An arginine on a short helix sits at the centre of this site, where the heavy and light chains of an antibody Fv both reach it. It belongs to the target, a bacterial small CPxCG-related zinc finger protein.

Target sequence: MHRSEAEELEQCASCGAEVAPEDRTFPISDEEVLCFACAVRRGGAFDDPHDRWSAPPDISDLVRTRP

Starting Fv: VH: QVQLVQSGAEVKKPGSSVKVSCKASGYTFSNYFTSWVRQAPGQGLEYLGIIFPSFNFKNYNEKFKGRVTITADKSTSTAYMELSSLRSEDTAVYYCARDQFASGGGGQPDFVWGQGTMVTVSS VL: DVVMTQSPLSLPVTLGQPASISCRSSQSLVRSNGKTYLYWFQQRPGQSPRRLIYEGSNRFSGVPDRFSGSGSGTDFTLKISRVEAEDVGVYYCMQAYTLPLTFGQGTKLEIK

In silico complex, binder last:
Amino acid sequence: MHRSEAEELEQCASCGAEVAPEDRTFPISDEEVLCFACAVRRGGAFDDPHDRWSAPPDISDLVRTRP
Amino acid sequence: QVQLVQSGAEVKKPGSSVKVSCKASGYTFSNYFTSWVRQAPGQGLEYLGIIFPSFNFKNYNEKFKGRVTITADKSTSTAYMELSSLRSEDTAVYYCARDQFASGGGGQPDFVWGQGTMVTVSS
Amino acid sequence: DVVMTQSPLSLPVTLGQPASISCRSSQSLVRSNGKTYLYWFQQRPGQSPRRLIYEGSNRFSGVPDRFSGSGSGTDFTLKISRVEAEDVGVYYCMQAYTLPLTFGQGTKLEIK
Repeated sequence: MHRSEAEELEQCASCGAEVAPEDRTFPISDEEVLCFACAVRRGGAFDDPHDRWSAPPDISDLVRTRP
Repeated sequence: QVQLVQSGAEVKKPGSSVKVSCKASGYTFSNYFTSWVRQAPGQGLEYLGIIFPSFNFKNYNEKFKGRVTITADKSTSTAYMELSSLRSEDTAVYYCARDQFASGGGGQPDFVWGQGTMVTVSS
Repeated sequence: DVVMTQSPLSLPVTLGQPASISCRSSQSLVRSNGKTYLYWFQQRPGQSPRRLIYEGSNRFSGVPDRFSGSGSGTDFTLKISRVEAEDVGVYYCMQAYTLPLTFGQGTKLEIK
């Protein structure tokens, strides 16, 4: 599926581990993601029934100043 | 009550593989991370990798360069760690641990250790 | 990788006296949400590690109140207010701030 291929974002922005296309991730930007473990360790909470993050992880150290 | 029971001690030759099991009970296995850590005799603790069974998520310590494979069987609530191409320096006690909760509502701090599995690598 | 450094590595102590173990990290373990990603574990001779402290200062259920954790940022301390014979063993700190998880070298507590 082309959306899956576009979401092959190579590596977690926090730990550097490769991210599989099917992995649940937290998007930081169009080009960067956190892997599931790093998102949860940063305070993220994933809501399985609704397939979404109900609480975001702390990414303040990963996001440069953006408008 | 939370319990992690690991498979028994193993003696292996260099170049072979070992697969250690970790059976969980007293909690919903698939909703927690399970971490693997080893301890060489007289040495400290070293992280090997982590699995989240509900999503089949895995992360490995790069130091082992693909020699470690971590899997889980949700139907038996059992995690597995396989270490291939064994060397004498892989002689250690291998631990599994129930790491933090990660399903439905935020992760909770936790780290509950299994009893350990001694793996001895010798000719 | 985050480096965790413990001191002292060997800690002989008299029964009933306090003990203090230091753990330092190569980077801050505190995130902007205020949480500290630091654990302490106890490993008695011949046993697996046992959880003691999470988030730098919170005792796990069943841990005696003579154990306390303090510190923030990069400098953490585990204290035992009055050492008992059952406290003999090796104490480890661990950071859970980022993967890979990393541990201090351990502090061996002995009764002298």

Every complex here is a computed model, and every outcome a prediction rather than a measurement. Numbering is sequential along each chain. Binder residues are marked heavy or light, and the others are the target's.

At the start, that arginine, Arg41, forms a salt bridge with heavy Asp99 and touches light Tyr37 and light Leu99. Heavy-chain phenylalanines gather around Phe36 and Ala37, while CDR-L1 reaches Arg42 and Asp58. Each variant is built on, and compared with, the best design so far: the template.

## Heavy 107 and light 99

The pair heavy p.Gly107Met / light p.Leu99Trp comes out behind in the prediction. In the template, heavy Gly107 in CDR-H3 grazes Val40 and Gly44, and light Leu99 in CDR-L3 rests against Arg41. The variant has no reliable pose, and either larger side chain could be responsible.

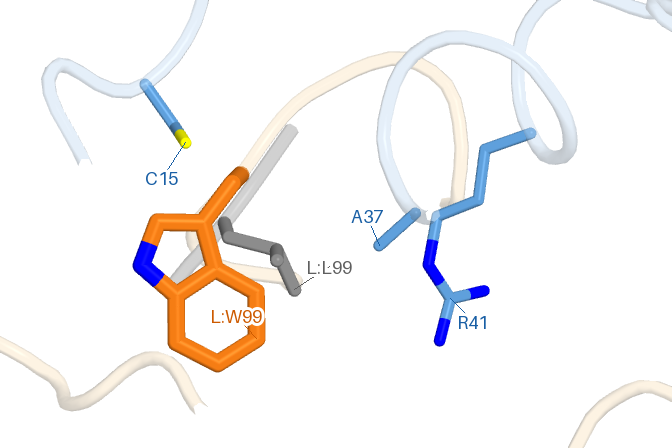
Light p.Leu99Trp, with the old side chain gray, the new one orange, and target Cys15, Ala37 and Arg41 blue. Dashes in these pictures mark polar contacts in a single prediction; the text counts only contacts that most of the models share.

## Glutamate at heavy 55

Predicted affinity is higher with heavy p.Phe55Glu, which becomes the template. The old CDR-H2 ring lies against Arg24, Phe36, Phe46 and Asp48, whereas glutamate keeps only Phe36. Other heavy residues let go of Phe36, but heavy Phe33 gains Arg41 and light Arg31 forms a salt bridge with Asp58. The benefit may come from this wider rearrangement.

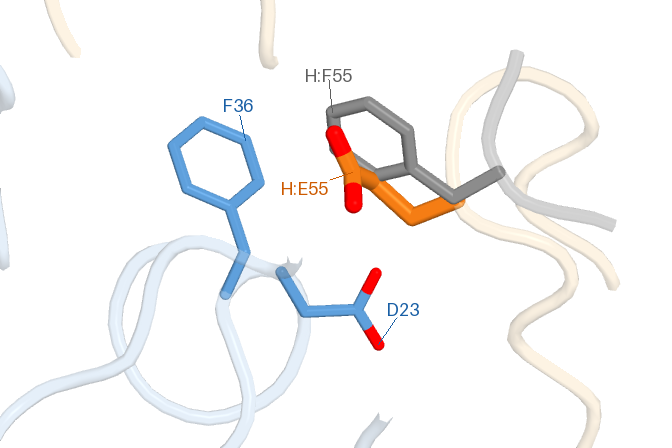
Heavy p.Phe55Glu near target Asp23 and Phe36, with the old binder laid onto the new pose.

## Tyrosine at light 31

Light p.Arg31Tyr is predicted to be deleterious. The CDR-L1 arginine pairs with Asp58, despite sitting near the positive Arg42. Tyrosine hydrogen-bonds to Arg42, and the pose shifts, bringing heavy Glu55 to Arg24 but also near the like-charged Asp48. Losing the Asp58 salt bridge probably outweighs the gains.

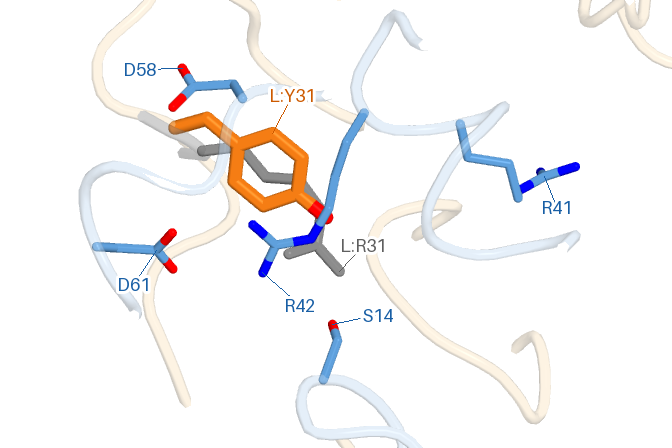
Light p.Arg31Tyr overlaid in the new pose, near target Arg41, Arg42, Asp58 and Asp61.

## Histidine at light 31

Light p.Arg31His is inferior by the score. Histidine still touches Arg42 and Asp58 and adds a hydrogen bond to the Arg42 backbone, again in a shifted pose. Being mostly uncharged, it seems a poor substitute for arginine's salt bridge.

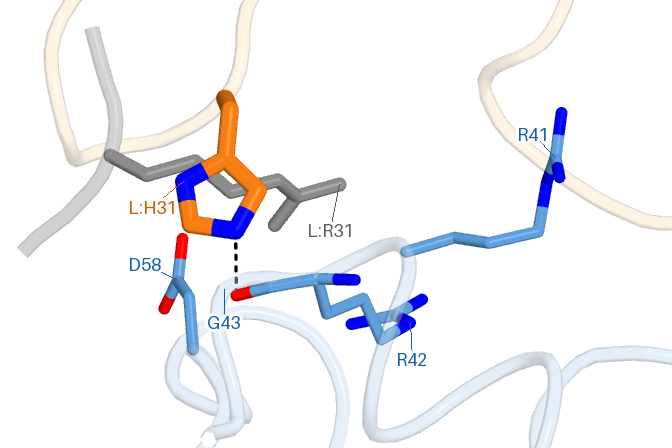
Light p.Arg31His beside target Arg41, Arg42, Gly43 and Asp58.

## Tyrosine at light 33

With light p.Asn33Tyr, predicted affinity is much lower. The CDR-L1 asparagine only brushes Gly43, and the variant cannot be placed with confidence. A large ring may not fit so close to the target's loop.

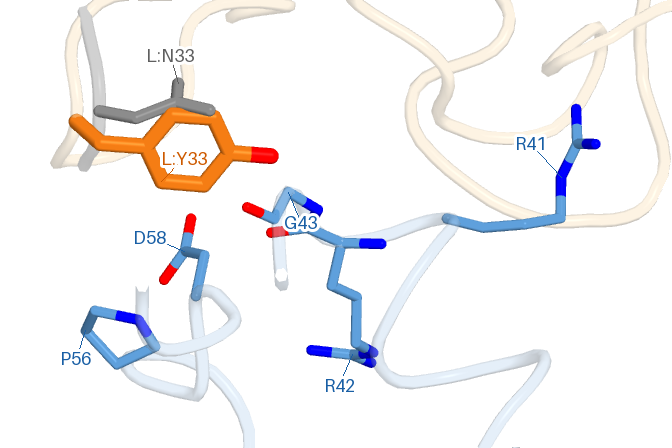
Light p.Asn33Tyr laid onto the earlier pose, near target Arg42, Gly43, Pro56 and Asp58.

## Tryptophan at light 96

The predicted effect of light p.Ala96Trp is strongly negative. This CDR-L3 alanine just reaches Arg41, and no dependable pose emerges with tryptophan. Crowding around Arg41 is a plausible cause.

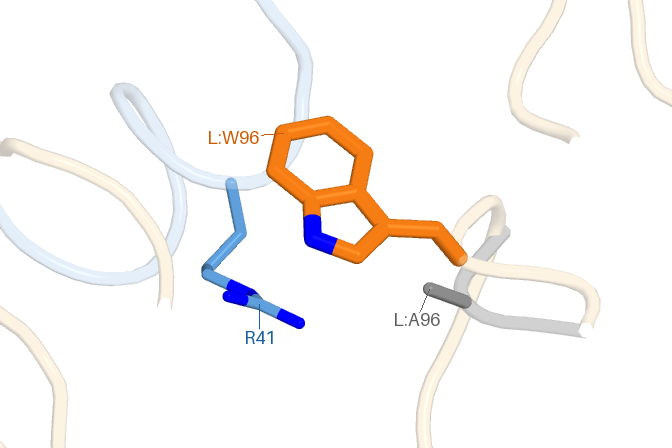
Light p.Ala96Trp next to target Arg41.

## Heavy 101 and 105

The double swap heavy p.Phe101Gly / p.Gly105Ile comes out ahead in the prediction and is carried forward. In CDR-H3, heavy 101 skims Val40 both before and after, while heavy 105 gives up faint contacts with Ala45 and Phe46. Heavy Ala102 regains Phe36, hinting that the loop settles differently, though neither swap can be credited alone.

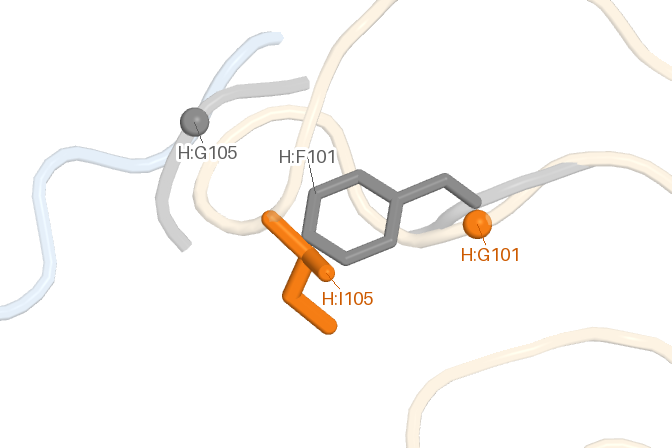
Heavy p.Phe101Gly / p.Gly105Ile overlaid in the new pose, with no target residue close enough to draw.

## Aspartate at heavy 33

Heavy p.Phe33Asp falls far behind in the prediction. The CDR-H1 ring covers Ala37, Val40 and Arg41 on the helix, and aspartate leaves no trustworthy pose. Even with an arginine nearby, a negative charge apparently cannot replace that broad nonpolar surface.

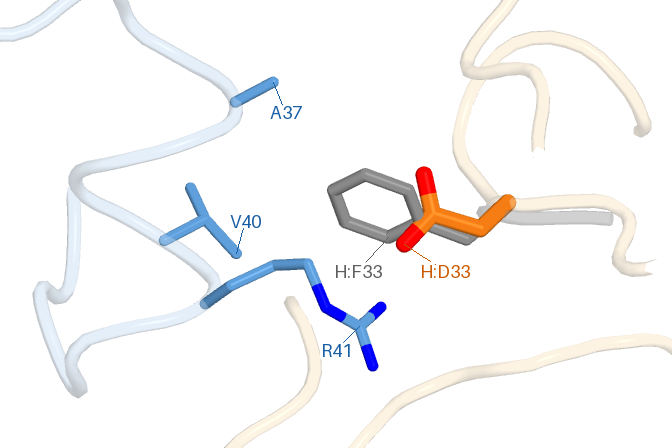
Heavy p.Phe33Asp laid onto the earlier pose, facing target Ala37, Val40 and Arg41.

## Glycine at heavy 103

Heavy p.Ser103Gly is predicted to be highly deleterious. The serine hydrogen-bonds to the backbone of Phe46, a strand residue, whereas the variant's placement is uncertain. Glycine removes the hydroxyl and adds flexibility, either of which could unsettle CDR-H3.

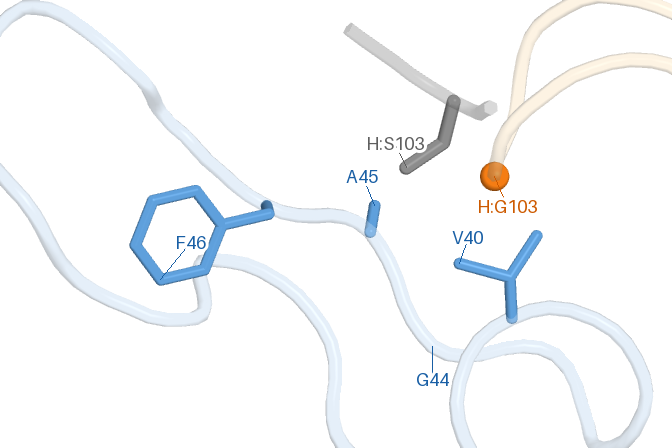
Heavy p.Ser103Gly with target Val40, Gly44, Ala45 and Phe46.

## Phenylalanine at light 99

Predicted affinity is far lower for light p.Leu99Phe. Leucine now makes only glancing contact with Arg41, and phenylalanine yields no convincing pose. The earlier tryptophan came with a second swap, but both results fit a position with little room for rings.

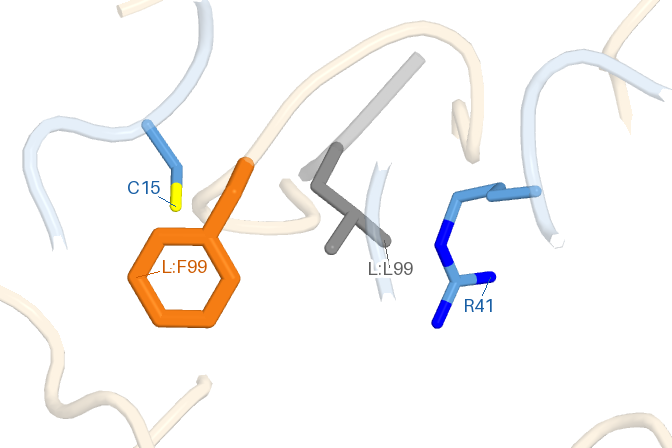
Light p.Leu99Phe near target Cys15 and Arg41.

## Proline at heavy 55

Heavy p.Glu55Pro is markedly inferior by the score. In the current template, glutamate forms a salt bridge with Arg24 and leans on Phe36. Proline loses both and scarcely reaches Arg24. Its rigid backbone may also strain CDR-H2.

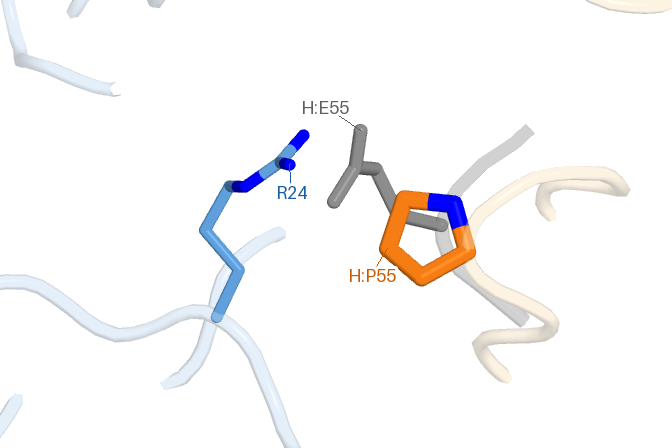
Heavy p.Glu55Pro overlaid in the new pose, beside target Arg24.

## Serine at light 33

Light p.Asn33Ser has a negative predicted effect. The faint touch on Gly43 disappears, and heavy Ala102 loses Phe36. These small changes do not clearly explain the result, but asparagine outranks both a smaller and a larger replacement.

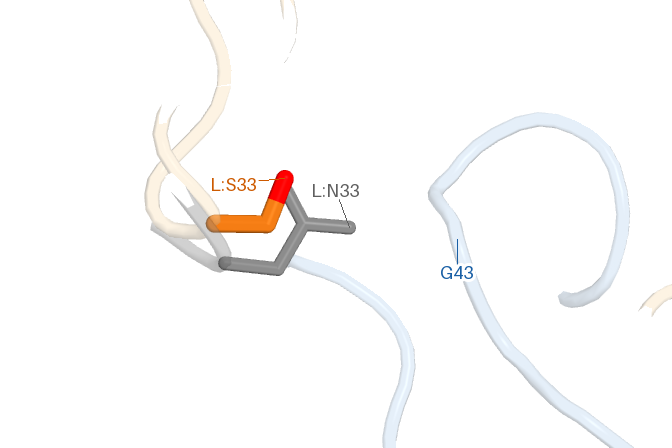
Light p.Asn33Ser next to target Gly43.

## Leucine at heavy 52

Heavy p.Phe52Leu is predicted to be beneficial and joins the template. This CDR-H2 position trades contact with Phe36 for Ala37, and heavy Ala102 also leaves Phe36. A smaller, branched hydrophobic side chain may sit more comfortably against the helix.

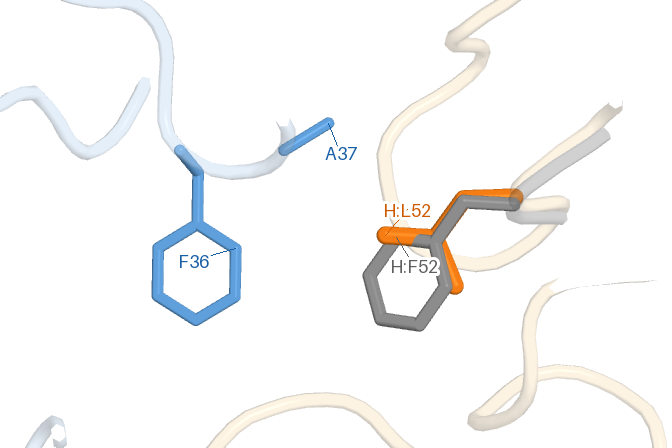
Heavy p.Phe52Leu with target Phe36 and Ala37.

## Alanine at heavy 33

With heavy p.Phe33Ala, predicted affinity is sharply lower. The ring's contacts with Ala37 and Arg41 vanish, and heavy Leu52 loses Ala37 too. New hydrogen bonds, from heavy Asn59 to the Cys15 backbone and heavy Gln100 to the Ala37 backbone, do not compensate. As with aspartate, lost packing is the likely cause.

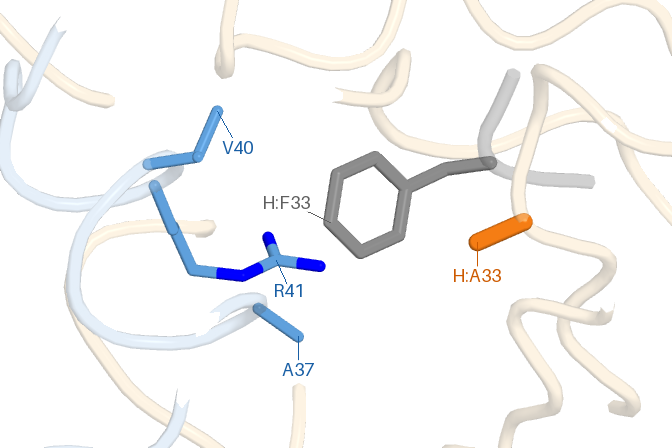
Heavy p.Phe33Ala facing target Ala37, Val40 and Arg41.

## Tryptophan at light 31

Light p.Arg31Trp comes out far behind in the prediction. Where arginine touches Arg42 and pairs with Asp58, tryptophan gives no reliable pose. Its bulk may compound the loss of charge.

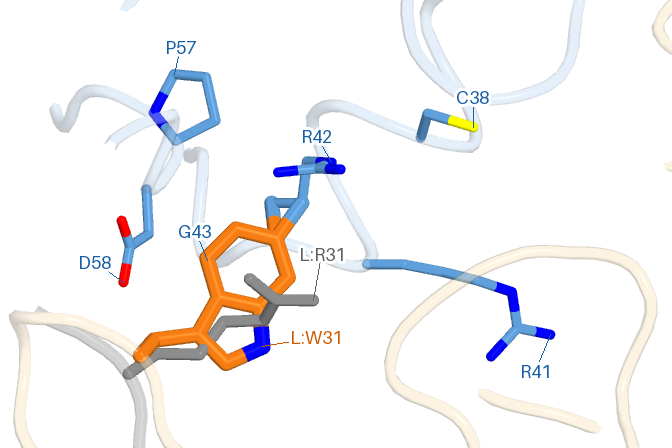
Light p.Arg31Trp among target Cys38, Arg41, Arg42, Pro57 and Asp58.

## Phenylalanine at light 31

By the score, light p.Arg31Phe is greatly inferior. The ring lies against Arg41, Arg42 and Asp58, but the salt bridge is gone and light Ser32 no longer presses on Asp58. Packing alone seems insufficient in this charged patch.

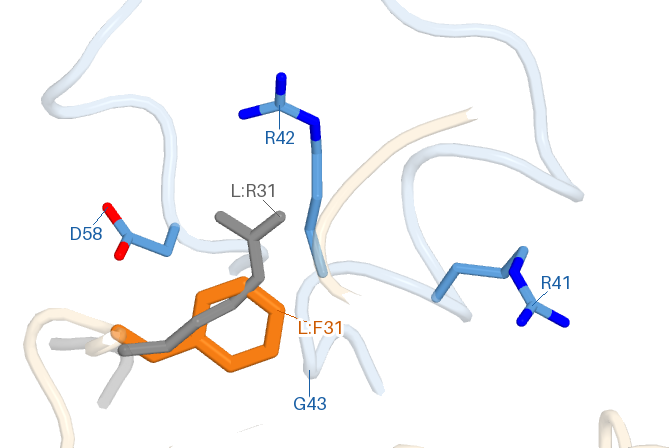
Light p.Arg31Phe beside target Arg41, Arg42, Gly43 and Asp58.

## Light 37 and 99

Together, light p.Tyr37Ala / p.Leu99Pro have a strongly negative predicted effect. In the template, both residues graze Arg41, and the CDR-L1 tyrosine also skirts Arg42 and Gly43. The variant cannot be placed confidently. The swaps may hollow out or distort the surroundings of Arg41, but their effects cannot be separated.

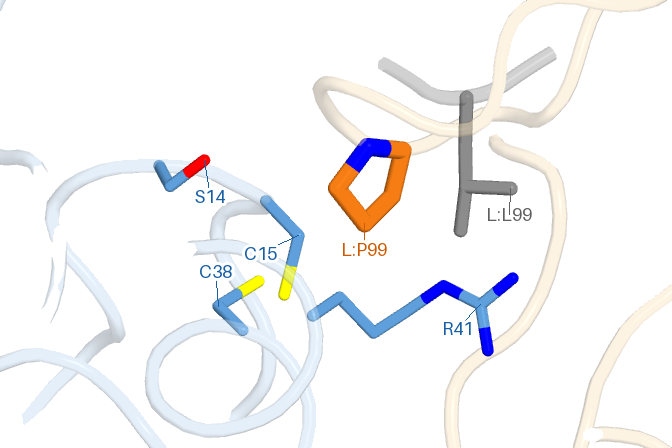
Light p.Leu99Pro with target Ser14, Cys15, Cys38 and Arg41.

## What the target wants

The best design carries heavy p.Phe52Leu / p.Phe55Glu / p.Phe101Gly / p.Gly105Ile and an unchanged light chain. It comes out far ahead of the start in the prediction, with a confidently modelled interface.

Final Fv: VH: QVQLVQSGAEVKKPGSSVKVSCKASGYTFSNYFTSWVRQAPGQGLEYLGIILPSENFKNYNEKFKGRVTITADKSTSTAYMELSSLRSEDTAVYYCARDQGASGIGGQPDFVWGQGTMVTVSS VL: DVVMTQSPLSLPVTLGQPASISCRSSQSLVRSNGKTYLYWFQQRPGQSPRRLIYEGSNRFSGVPDRFSGSGSGTDFTLKISRVEAEDVGVYYCMQAYTLPLTFGQGTKLEIK

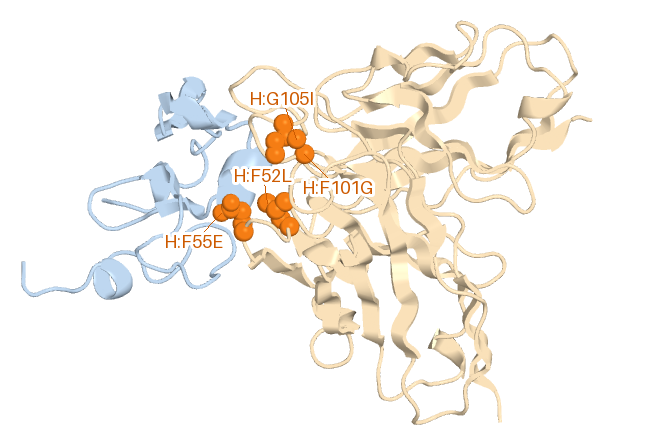
The final complex, with the target pale blue, the binder pale orange, and side chains that differ from the start as orange spheres.

The predictions favor a hydrophobic patch against the helix: a phenylalanine ring at heavy 33 over Ala37 and Arg41, a compact leucine at heavy 52 on Ala37, and heavy Phe57 against Cys35 and Ala37. Around it they favor complementary charges, with heavy Glu55 meeting Arg24, heavy Asp99 meeting Arg41, and light Arg31 meeting Asp58, supported by light Ser32. Heavy 57, heavy 99 and light 32 are never varied, so their roles rest on modelled contacts alone. In CDR-H3, the preference is for serine at heavy 103 beside Phe46, and for heavy Gly101 and heavy Ile105 taken together.

The swaps to avoid, by these predictions, are those that strip the ring from heavy 33, put proline at heavy 55 or glycine at heavy 103, or trade the charge at light 31 for a ring. Light 33, 96 and 99 fare best as asparagine, alanine and leucine: they make little contact with the target, yet a large aromatic at any of them is strongly disfavored.